Researcher: Which surface of the target does this minibinder cover?

Modeller: It covers an exposed strand edge and a neighbouring acidic, helical patch on TsaE, a tRNA threonylcarbamoyladenosine biosynthesis protein from Flavobacteriales. The structures and binding effects are all predictions, and experiments might show otherwise.

Researcher: The target sequence is: MFFKYHLEEIKAAANYLDKNIQTSIVCFNGPMGSGKTTLISALCSKWNVKDLVSSPTFSIVNQYEILNKGSLFHFDFYRLNSIEEALDIGVEEYLDSGSICLIEWGERIKRLLPENINIVELILEENDFRTLKISHK

The starting binder, our first parent sequence, is: GREDAREYFINFSDSSLGKTYHVYIIVYRDGDGIVFIVFIQEGERLFTYPSRPANRDEFERFMREIAEDVSSRFLRFLYKFLFNIFKRLMRR

This is the structural model for those sequences.
Amino acid sequence: MFFKYHLEEIKAAANYLDKNIQTSIVCFNGPMGSGKTTLISALCSKWNVKDLVSSPTFSIVNQYEILNKGSLFHFDFYRLNSIEEALDIGVEEYLDSGSICLIEWGERIKRLLPENINIVELILEENDFRTLKISHK
Amino acid sequence: GREDAREYFINFSDSSLGKTYHVYIIVYRDGDGIVFIVFIQEGERLFTYPSRPANRDEFERFMREIAEDVSSRFLRFLYKFLFNIFKRLMRR
């Protein structure tokens, strides 16, 4: 499944994701600067998360509440030094909880990722366009 | 710093109270105990909780100190986060 969008059309990309994501665990893949966090923030806004995620920074996990639906966890493993750091915080409990888990840099914990996840791949295009690809692992 | 020390950053939003907690944690094993240095920022307030629990009772006492300054929903999240680290490092 593919959807092409301009950076100014981020809401349309978020709508497409909302309609096509099938799993509670969603990995967002793409190079630095591809817009993973911006897309996640737009998706969270569509889900009525009150706080906007503007930048993947130093946090390993941000917890948010989805109005009337429970917790959402946004992981960013960019700064992970070893898989043991993720194991020590109990990342597997979050992944097994049924809560929504939106994951950036999930390849750094690839061995811990369960089957039955959606992967959203951001591909940089010309003129500030992106193509997002949704697949099911 | 210790080379075996780990650092964690967490953000937690308690939307029912309109509070956001920014947390920085330094943790390492020290003999029979686990050193935690937990920094919690809520708005312009900064709280710092150093502790070295060596067993479950000491860990519970540490969490009770934090409990006086934070919301119950955040405390439940933080407890699970820190206890997972505590029990895994104590096994080593």

How do they meet?

Modeller: The binder's first strand, including Arg6 through Ser13, runs along the target strand, forming backbone hydrogen bonds with target Ile60, Val61 and Gln63. Its second helix, including Arg73 through Leu89, lies across target Asp88, Ile89 and Tyr94.

Researcher: What happens in the binder with tyrosine in place of Phe12 and isoleucine in place of Arg88?

Modeller: The mutant is predicted to diminish binding. In the parent sequence, Phe12 rests on target Gln63, and Arg88 forms salt bridges with target Glu84 and Asp88. Isoleucine cannot supply that charge, but the mutant has no reliable placement to confirm the cause.

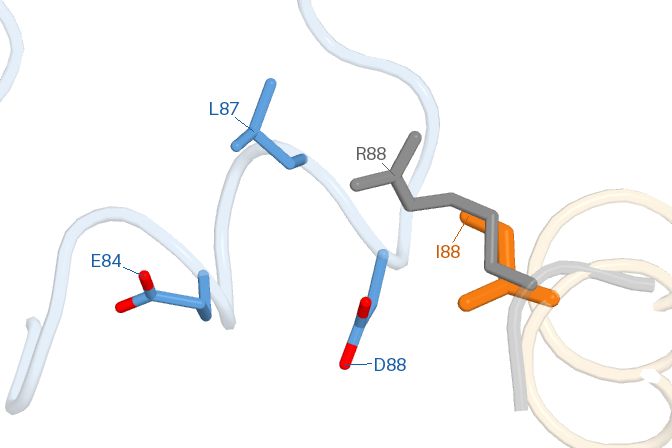
Isoleucine (orange) in place of Arg88 (gray), with target Glu84, Leu87 and Asp88 (blue). The close-ups each come from a single predicted structure, whose polar contacts are dashed; the description keeps to bonds found in a majority of the models.

Researcher: And isoleucine in place of Phe12, with glutamate in place of Phe81?

Modeller: That is predicted to diminish binding greatly, leaving no dependable bound structure. Phe81 normally lies against target Ile89, and a charge probably suits that hydrophobic spot poorly, though either substitution could contribute.

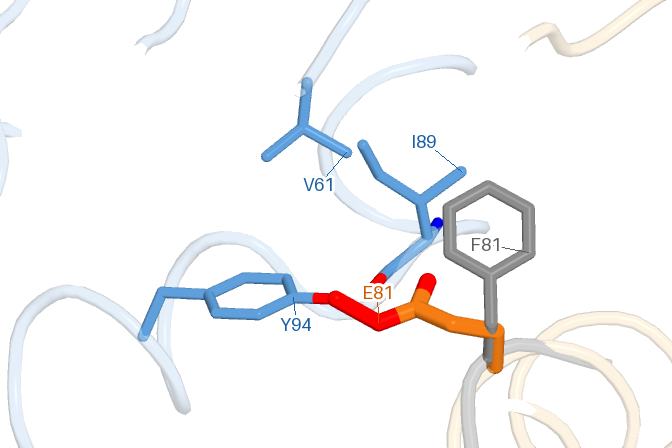
Glutamate in place of Phe81, with target Val61, Ile89 and Tyr94.

Researcher: What about alanine in place of Ser15 and isoleucine in place of Thr20?

Modeller: Together they are predicted to boost binding, and both enter the parent sequence. Loop position 15 still only grazes target Glu65, but on the second strand the larger Ile20 packs against target Asp51, which threonine hardly reaches. Binder Ser13 also gains a hydrogen bond to target Lys50's backbone.

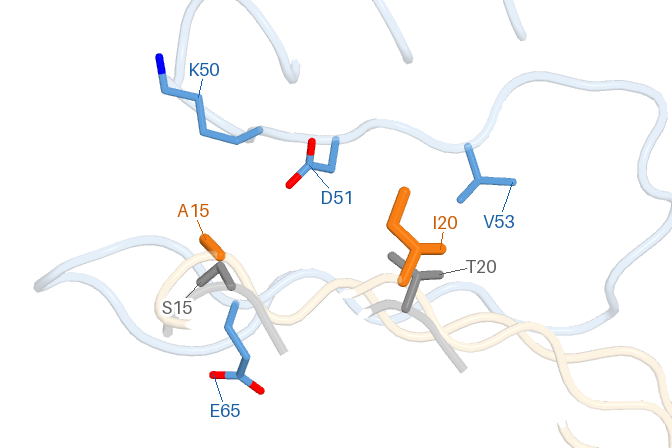
Alanine in place of Ser15 and isoleucine in place of Thr20, with target Lys50, Asp51, Val53 and Glu65.

Researcher: Arginine in place of Phe12 and tryptophan in place of Phe81?

Modeller: These are predicted to diminish binding sharply. The parent's Phe12 touches target Gln63 and Glu65, while Phe81 meets target Val61 and Ile89. Tryptophan may be too bulky there, but the mutant's placement is too uncertain to tell.

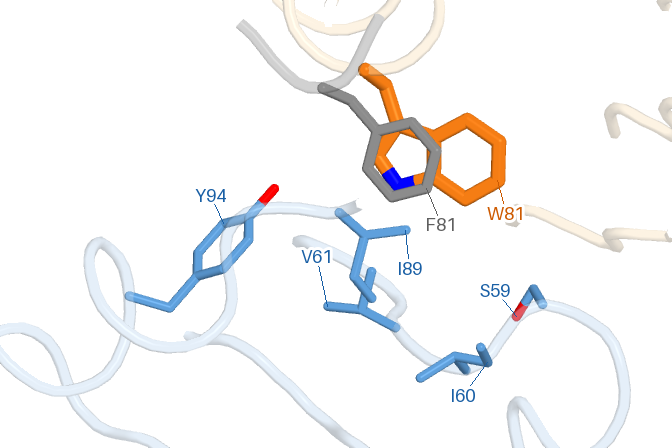
Tryptophan in place of Phe81, with target Ile60, Val61, Ile89 and Tyr94.

Researcher: Suppose asparagine goes in place of both Phe12 and Arg92.

Modeller: The pair is predicted to diminish binding. Asn12 trades the ring's packing for a hydrogen bond to target Gln63, and terminal Asn92 loses the salt bridges to target Glu84 and Asp88. The new hydrogen bonding apparently fails to compensate.

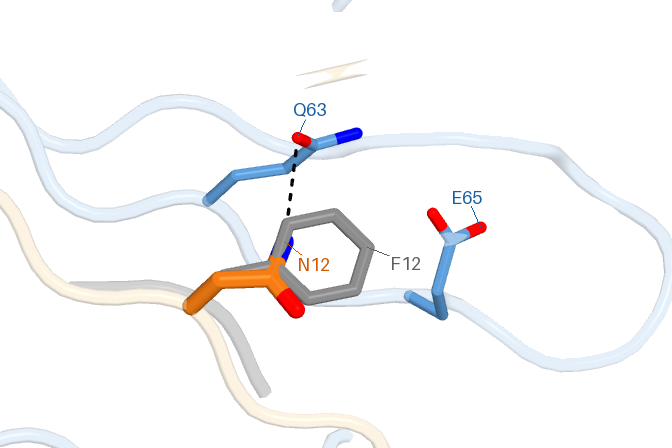
Asparagine in place of Phe12, with target Gln63 and Glu65.

Researcher: What does alanine in place of Ser16 do?

Modeller: It is predicted to boost binding and is carried forward. Neither residue makes a lasting target contact from this loop, so the effect seems indirect. Elsewhere, binder Asp14 gains contact with target Glu65, and binder Lys80 with target Tyr94.

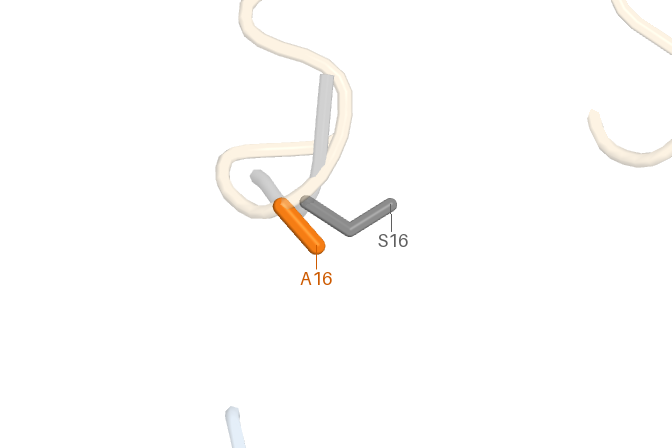
Alanine in place of Ser16, with no target residue near enough to draw.

Researcher: Lysine in place of Arg6, plus valine in place of Arg88?

Modeller: This mutant is predicted to diminish binding. Both arginines lose their salt bridges: Lys6 only brushes target Glu85, and Val88 merely rests against target Asp88. Lysine keeps the charge, but perhaps lacks the reach.

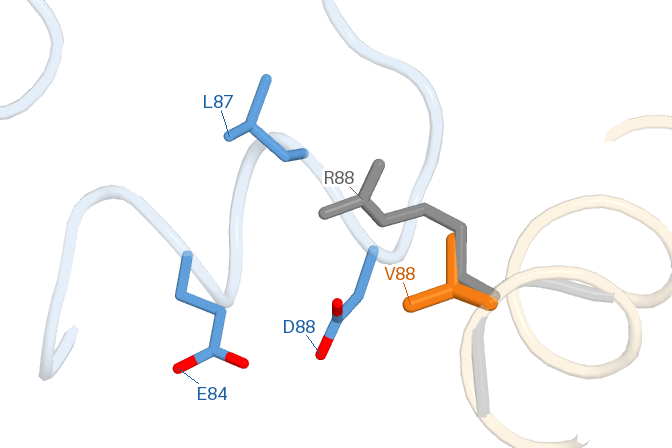
Valine in place of Arg88, with target Glu84, Leu87 and Asp88.

Researcher: How about leucine in place of Tyr8 and histidine in place of Phe12?

Modeller: They are predicted to diminish binding. Tyr8 spans target Ile60 and Ile89, whereas leucine scarcely reaches the latter. His12 hydrogen-bonds to target Gln63 instead of packing there. Reduced nonpolar contact is a plausible cost.

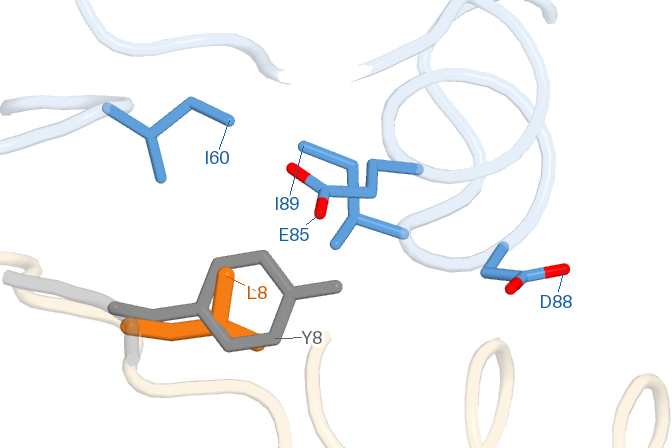
Leucine in place of Tyr8, with target Ile60, Glu85, Asp88 and Ile89.

Researcher: Glycine in place of Ile10, with asparagine in place of Arg92?

Modeller: The combination is predicted to diminish binding severely, and no trustworthy complex emerges. Glycine removes the side chain covering target Val61 and may loosen the strand, while asparagine removes a charge that pairs with target Glu84 and Asp88.

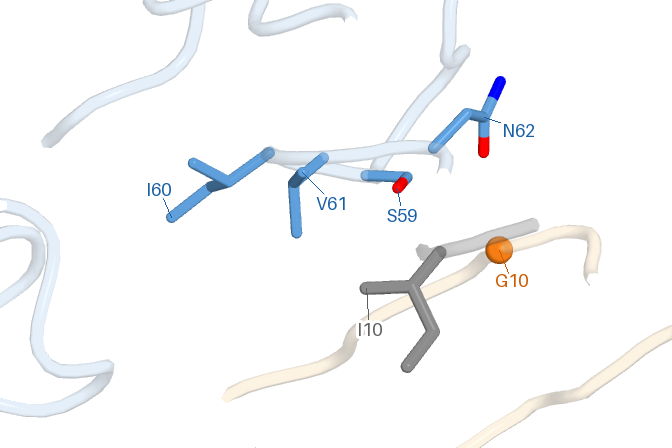
Glycine in place of Ile10, with target Ser59, Ile60, Val61 and Asn62.

Researcher: And glutamine in place of Phe9, with tyrosine in place of Ser13?

Modeller: Those substitutions are predicted to diminish binding. Strand pairing survives at both positions, and Tyr13 adds packing on target Leu52 and Asn62. However, serine's hydrogen bond to target Asp51's backbone disappears, as does Ile20's contact with that residue. The ring may displace its neighbours.

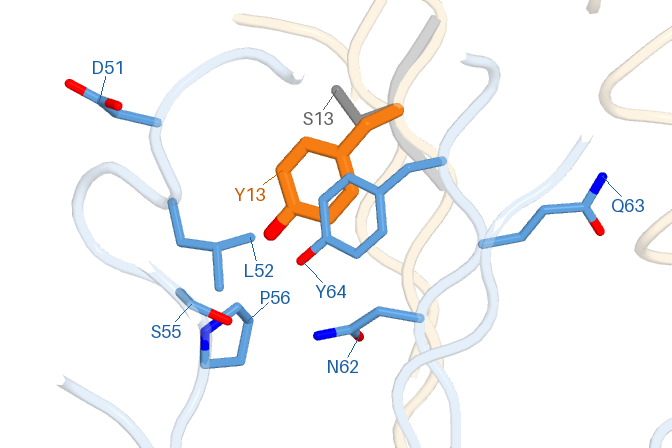
Tyrosine in place of Ser13, with target Asp51, Leu52, Asn62 and Tyr64.

Researcher: What of leucine in place of Phe9 and tyrosine in place of Asn84?

Modeller: That mutant is predicted to diminish binding greatly. Leu9 keeps the backbone bond to target Ile60. On the helix, Tyr84 packs more widely but loses asparagine's hydrogen bond to target Glu93. Binder Ser13 also loses hydrogen bonds, suggesting a wider disturbance.

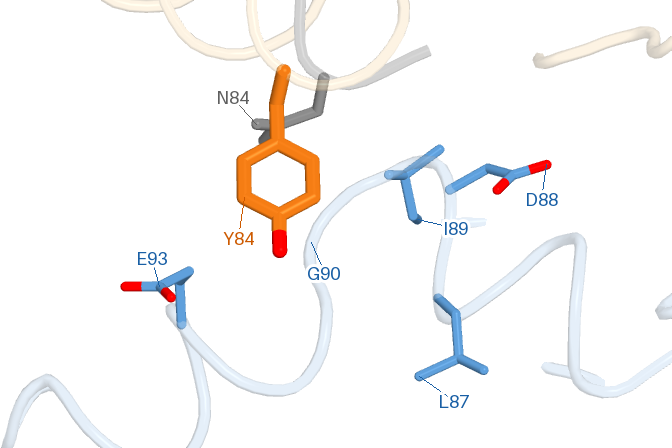
Tyrosine in place of Asn84, with target Asp88, Ile89, Gly90 and Glu93.

Researcher: Tyrosine in place of Asn84 again, now with tryptophan in place of Tyr8?

Modeller: This is also predicted to diminish binding greatly. Both original residues touch target Ile89, so larger rings could crowd it, although the mutant cannot be positioned with confidence.

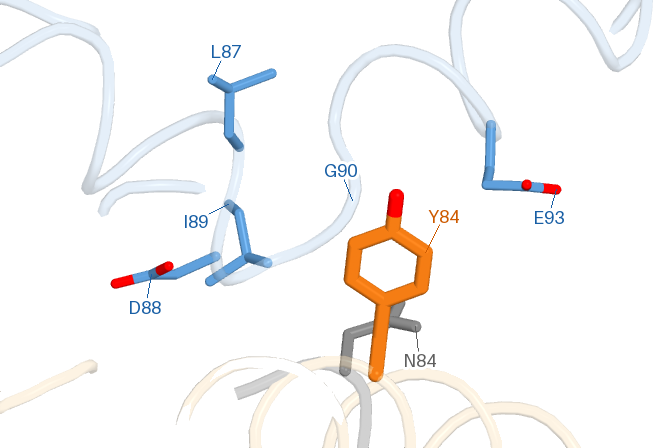
Tyrosine in place of Asn84, with target Leu87, Asp88, Ile89, Gly90 and Glu93.

Researcher: Methionine in place of Ile85 and arginine in place of Leu89?

Modeller: Binding is predicted to stay about the same, so the parent sequence stands. Arg89 turns a glancing contact with target Asp88 into a salt bridge. Met85 touches that aspartate but loses the backbone bond to it and the packing on target Ile89. These effects may cancel.

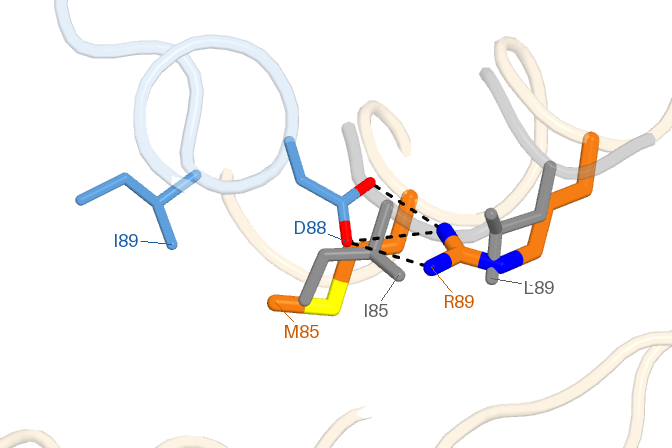
Methionine in place of Ile85 and arginine in place of Leu89, with target Asp88 and Ile89.

Researcher: What about proline in place of Leu89?

Modeller: Proline is predicted to diminish binding. Locally, only a faint contact with target Asp88 goes, but binder Ser13 and Asp14 also let go of target Glu65. Lacking a backbone amide hydrogen, proline may distort the helix end and shift the binder.

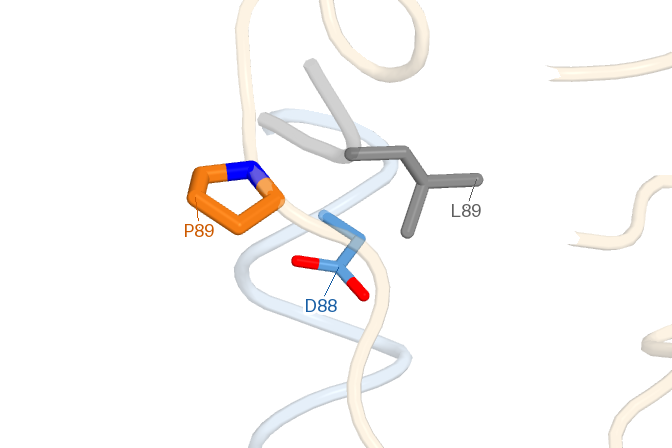
Proline in place of Leu89, with target Asp88.

Researcher: Arginine in place of Ala15, with phenylalanine in place of Lys80?

Modeller: The mutant is predicted to boost binding and becomes the parent sequence. Ala15 touches just target Lys50; arginine also reaches target Glu65 and Leu67 and hydrogen-bonds to target Asn48's backbone. Phe80 keeps lysine's contact with target Tyr94 and spreads its flat ring onto target Gly90 and Glu93. Either could explain the gain.

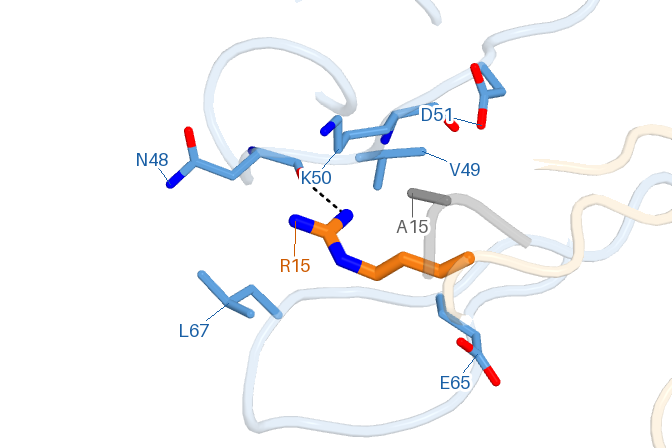
Arginine in place of Ala15, with target Asn48, Lys50, Glu65 and Leu67.

Researcher: And glutamate in place of Arg6, with valine in place of Phe12?

Modeller: Together they are predicted to diminish binding steeply, with no credible docked arrangement. Target Asp88, Arg6's salt-bridge partner, would probably repel glutamate, and valine offers target Gln63 less surface than the ring does.

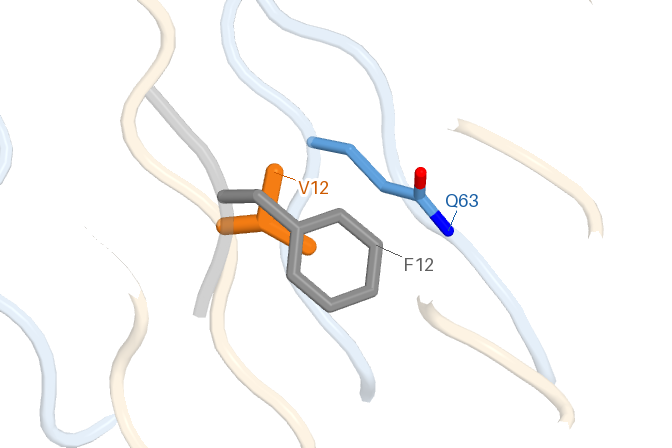
Valine in place of Phe12, with target Gln63.

Researcher: Leucine in place of Phe12 and methionine in place of Arg88?

Modeller: These are predicted to diminish binding greatly, and the new contacts are uncertain. Leucine removes the ring beside target Gln63, while methionine, though long, cannot form arginine's salt bridges to target Glu84 and Asp88.

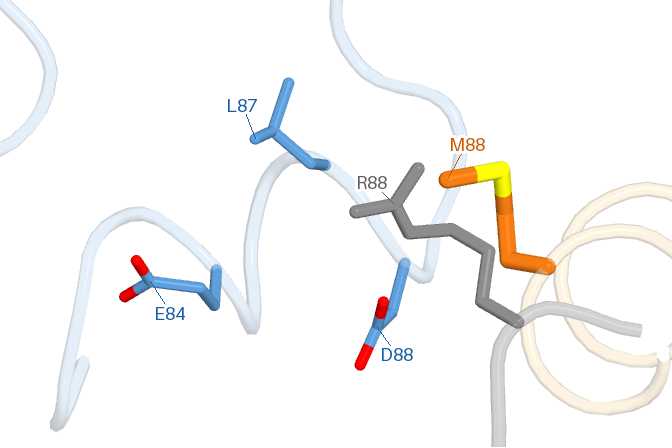
Methionine in place of Arg88, with target Glu84, Leu87 and Asp88.

Researcher: What about alanine in place of Arg15 and serine in place of Arg73?

Modeller: The pair is predicted to boost binding, and both are kept. Arg15's contacts go, as does Arg73's salt bridge to target Glu65, with Ser73 making no persistent contact. Instead, binder Ala15 and Ser13 pair with that glutamate's backbone, while Phe12 and Asp14 pack against it. Smaller side chains may let the strand pairing extend.

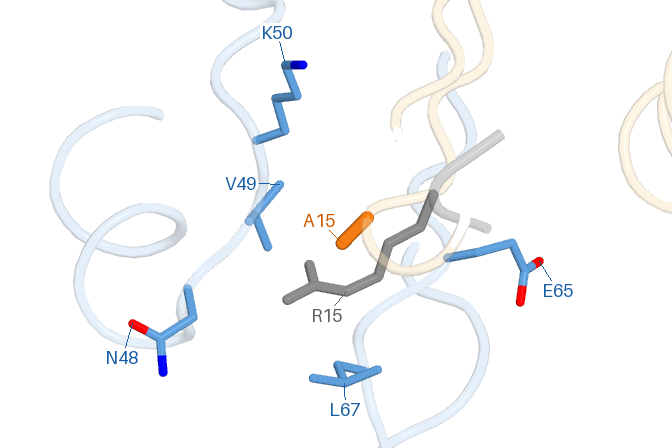
Alanine in place of Arg15, with target Asn48, Lys50, Glu65 and Leu67.

Researcher: Which design is best overall?

Modeller: That last mutant, which is predicted to boost binding greatly over the start. It has alanine in place of Ser15 and Ser16, isoleucine in place of Thr20, serine in place of Arg73 and phenylalanine in place of Lys80.

Its sequence is: GREDAREYFINFSDAALGKIYHVYIIVYRDGDGIVFIVFIQEGERLFTYPSRPANRDEFERFMREIAEDVSSSFLRFLYFFLFNIFKRLMRR

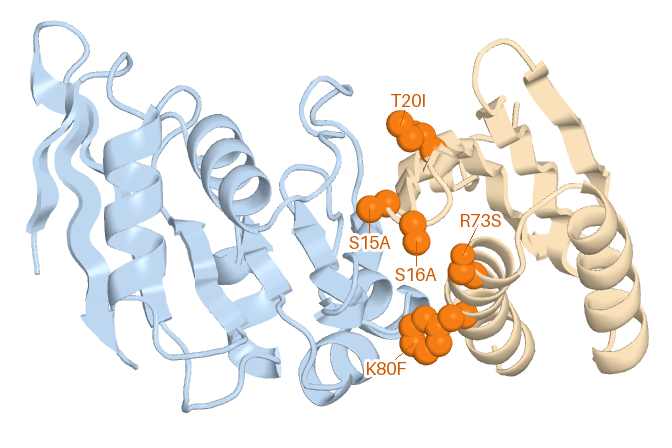
The final complex, with the target pale blue, the binder pale orange and side chains that differ from the start as orange spheres.

Researcher: So what does this target want from a binder?

Modeller: The predictions favor a strand paired with target Ile60 through Glu65, carrying aromatic Tyr8 and Phe12, hydrophobic Ile10, hydrogen-bonding Asn11 and small Ser13, with alanines in the following loop and Ile20 nearby. On the binder's helix, they favor nonpolar Phe77, Phe80, Phe81 and Ile85 over target Val61, Ile89 and Tyr94, with compact Asn84 beside target Gly90. Binder Arg6, Arg88 and Arg92 supply positive charge around target Asp88.

Most substitutions come in pairs, so individual preferences remain tentative. Still, the predictions argue against removing those arginines, replacing Phe12, stripping Ile10's side chain, putting charge or extra bulk at binder position 81, adding large rings at 13 or 84, or placing proline near the helix end.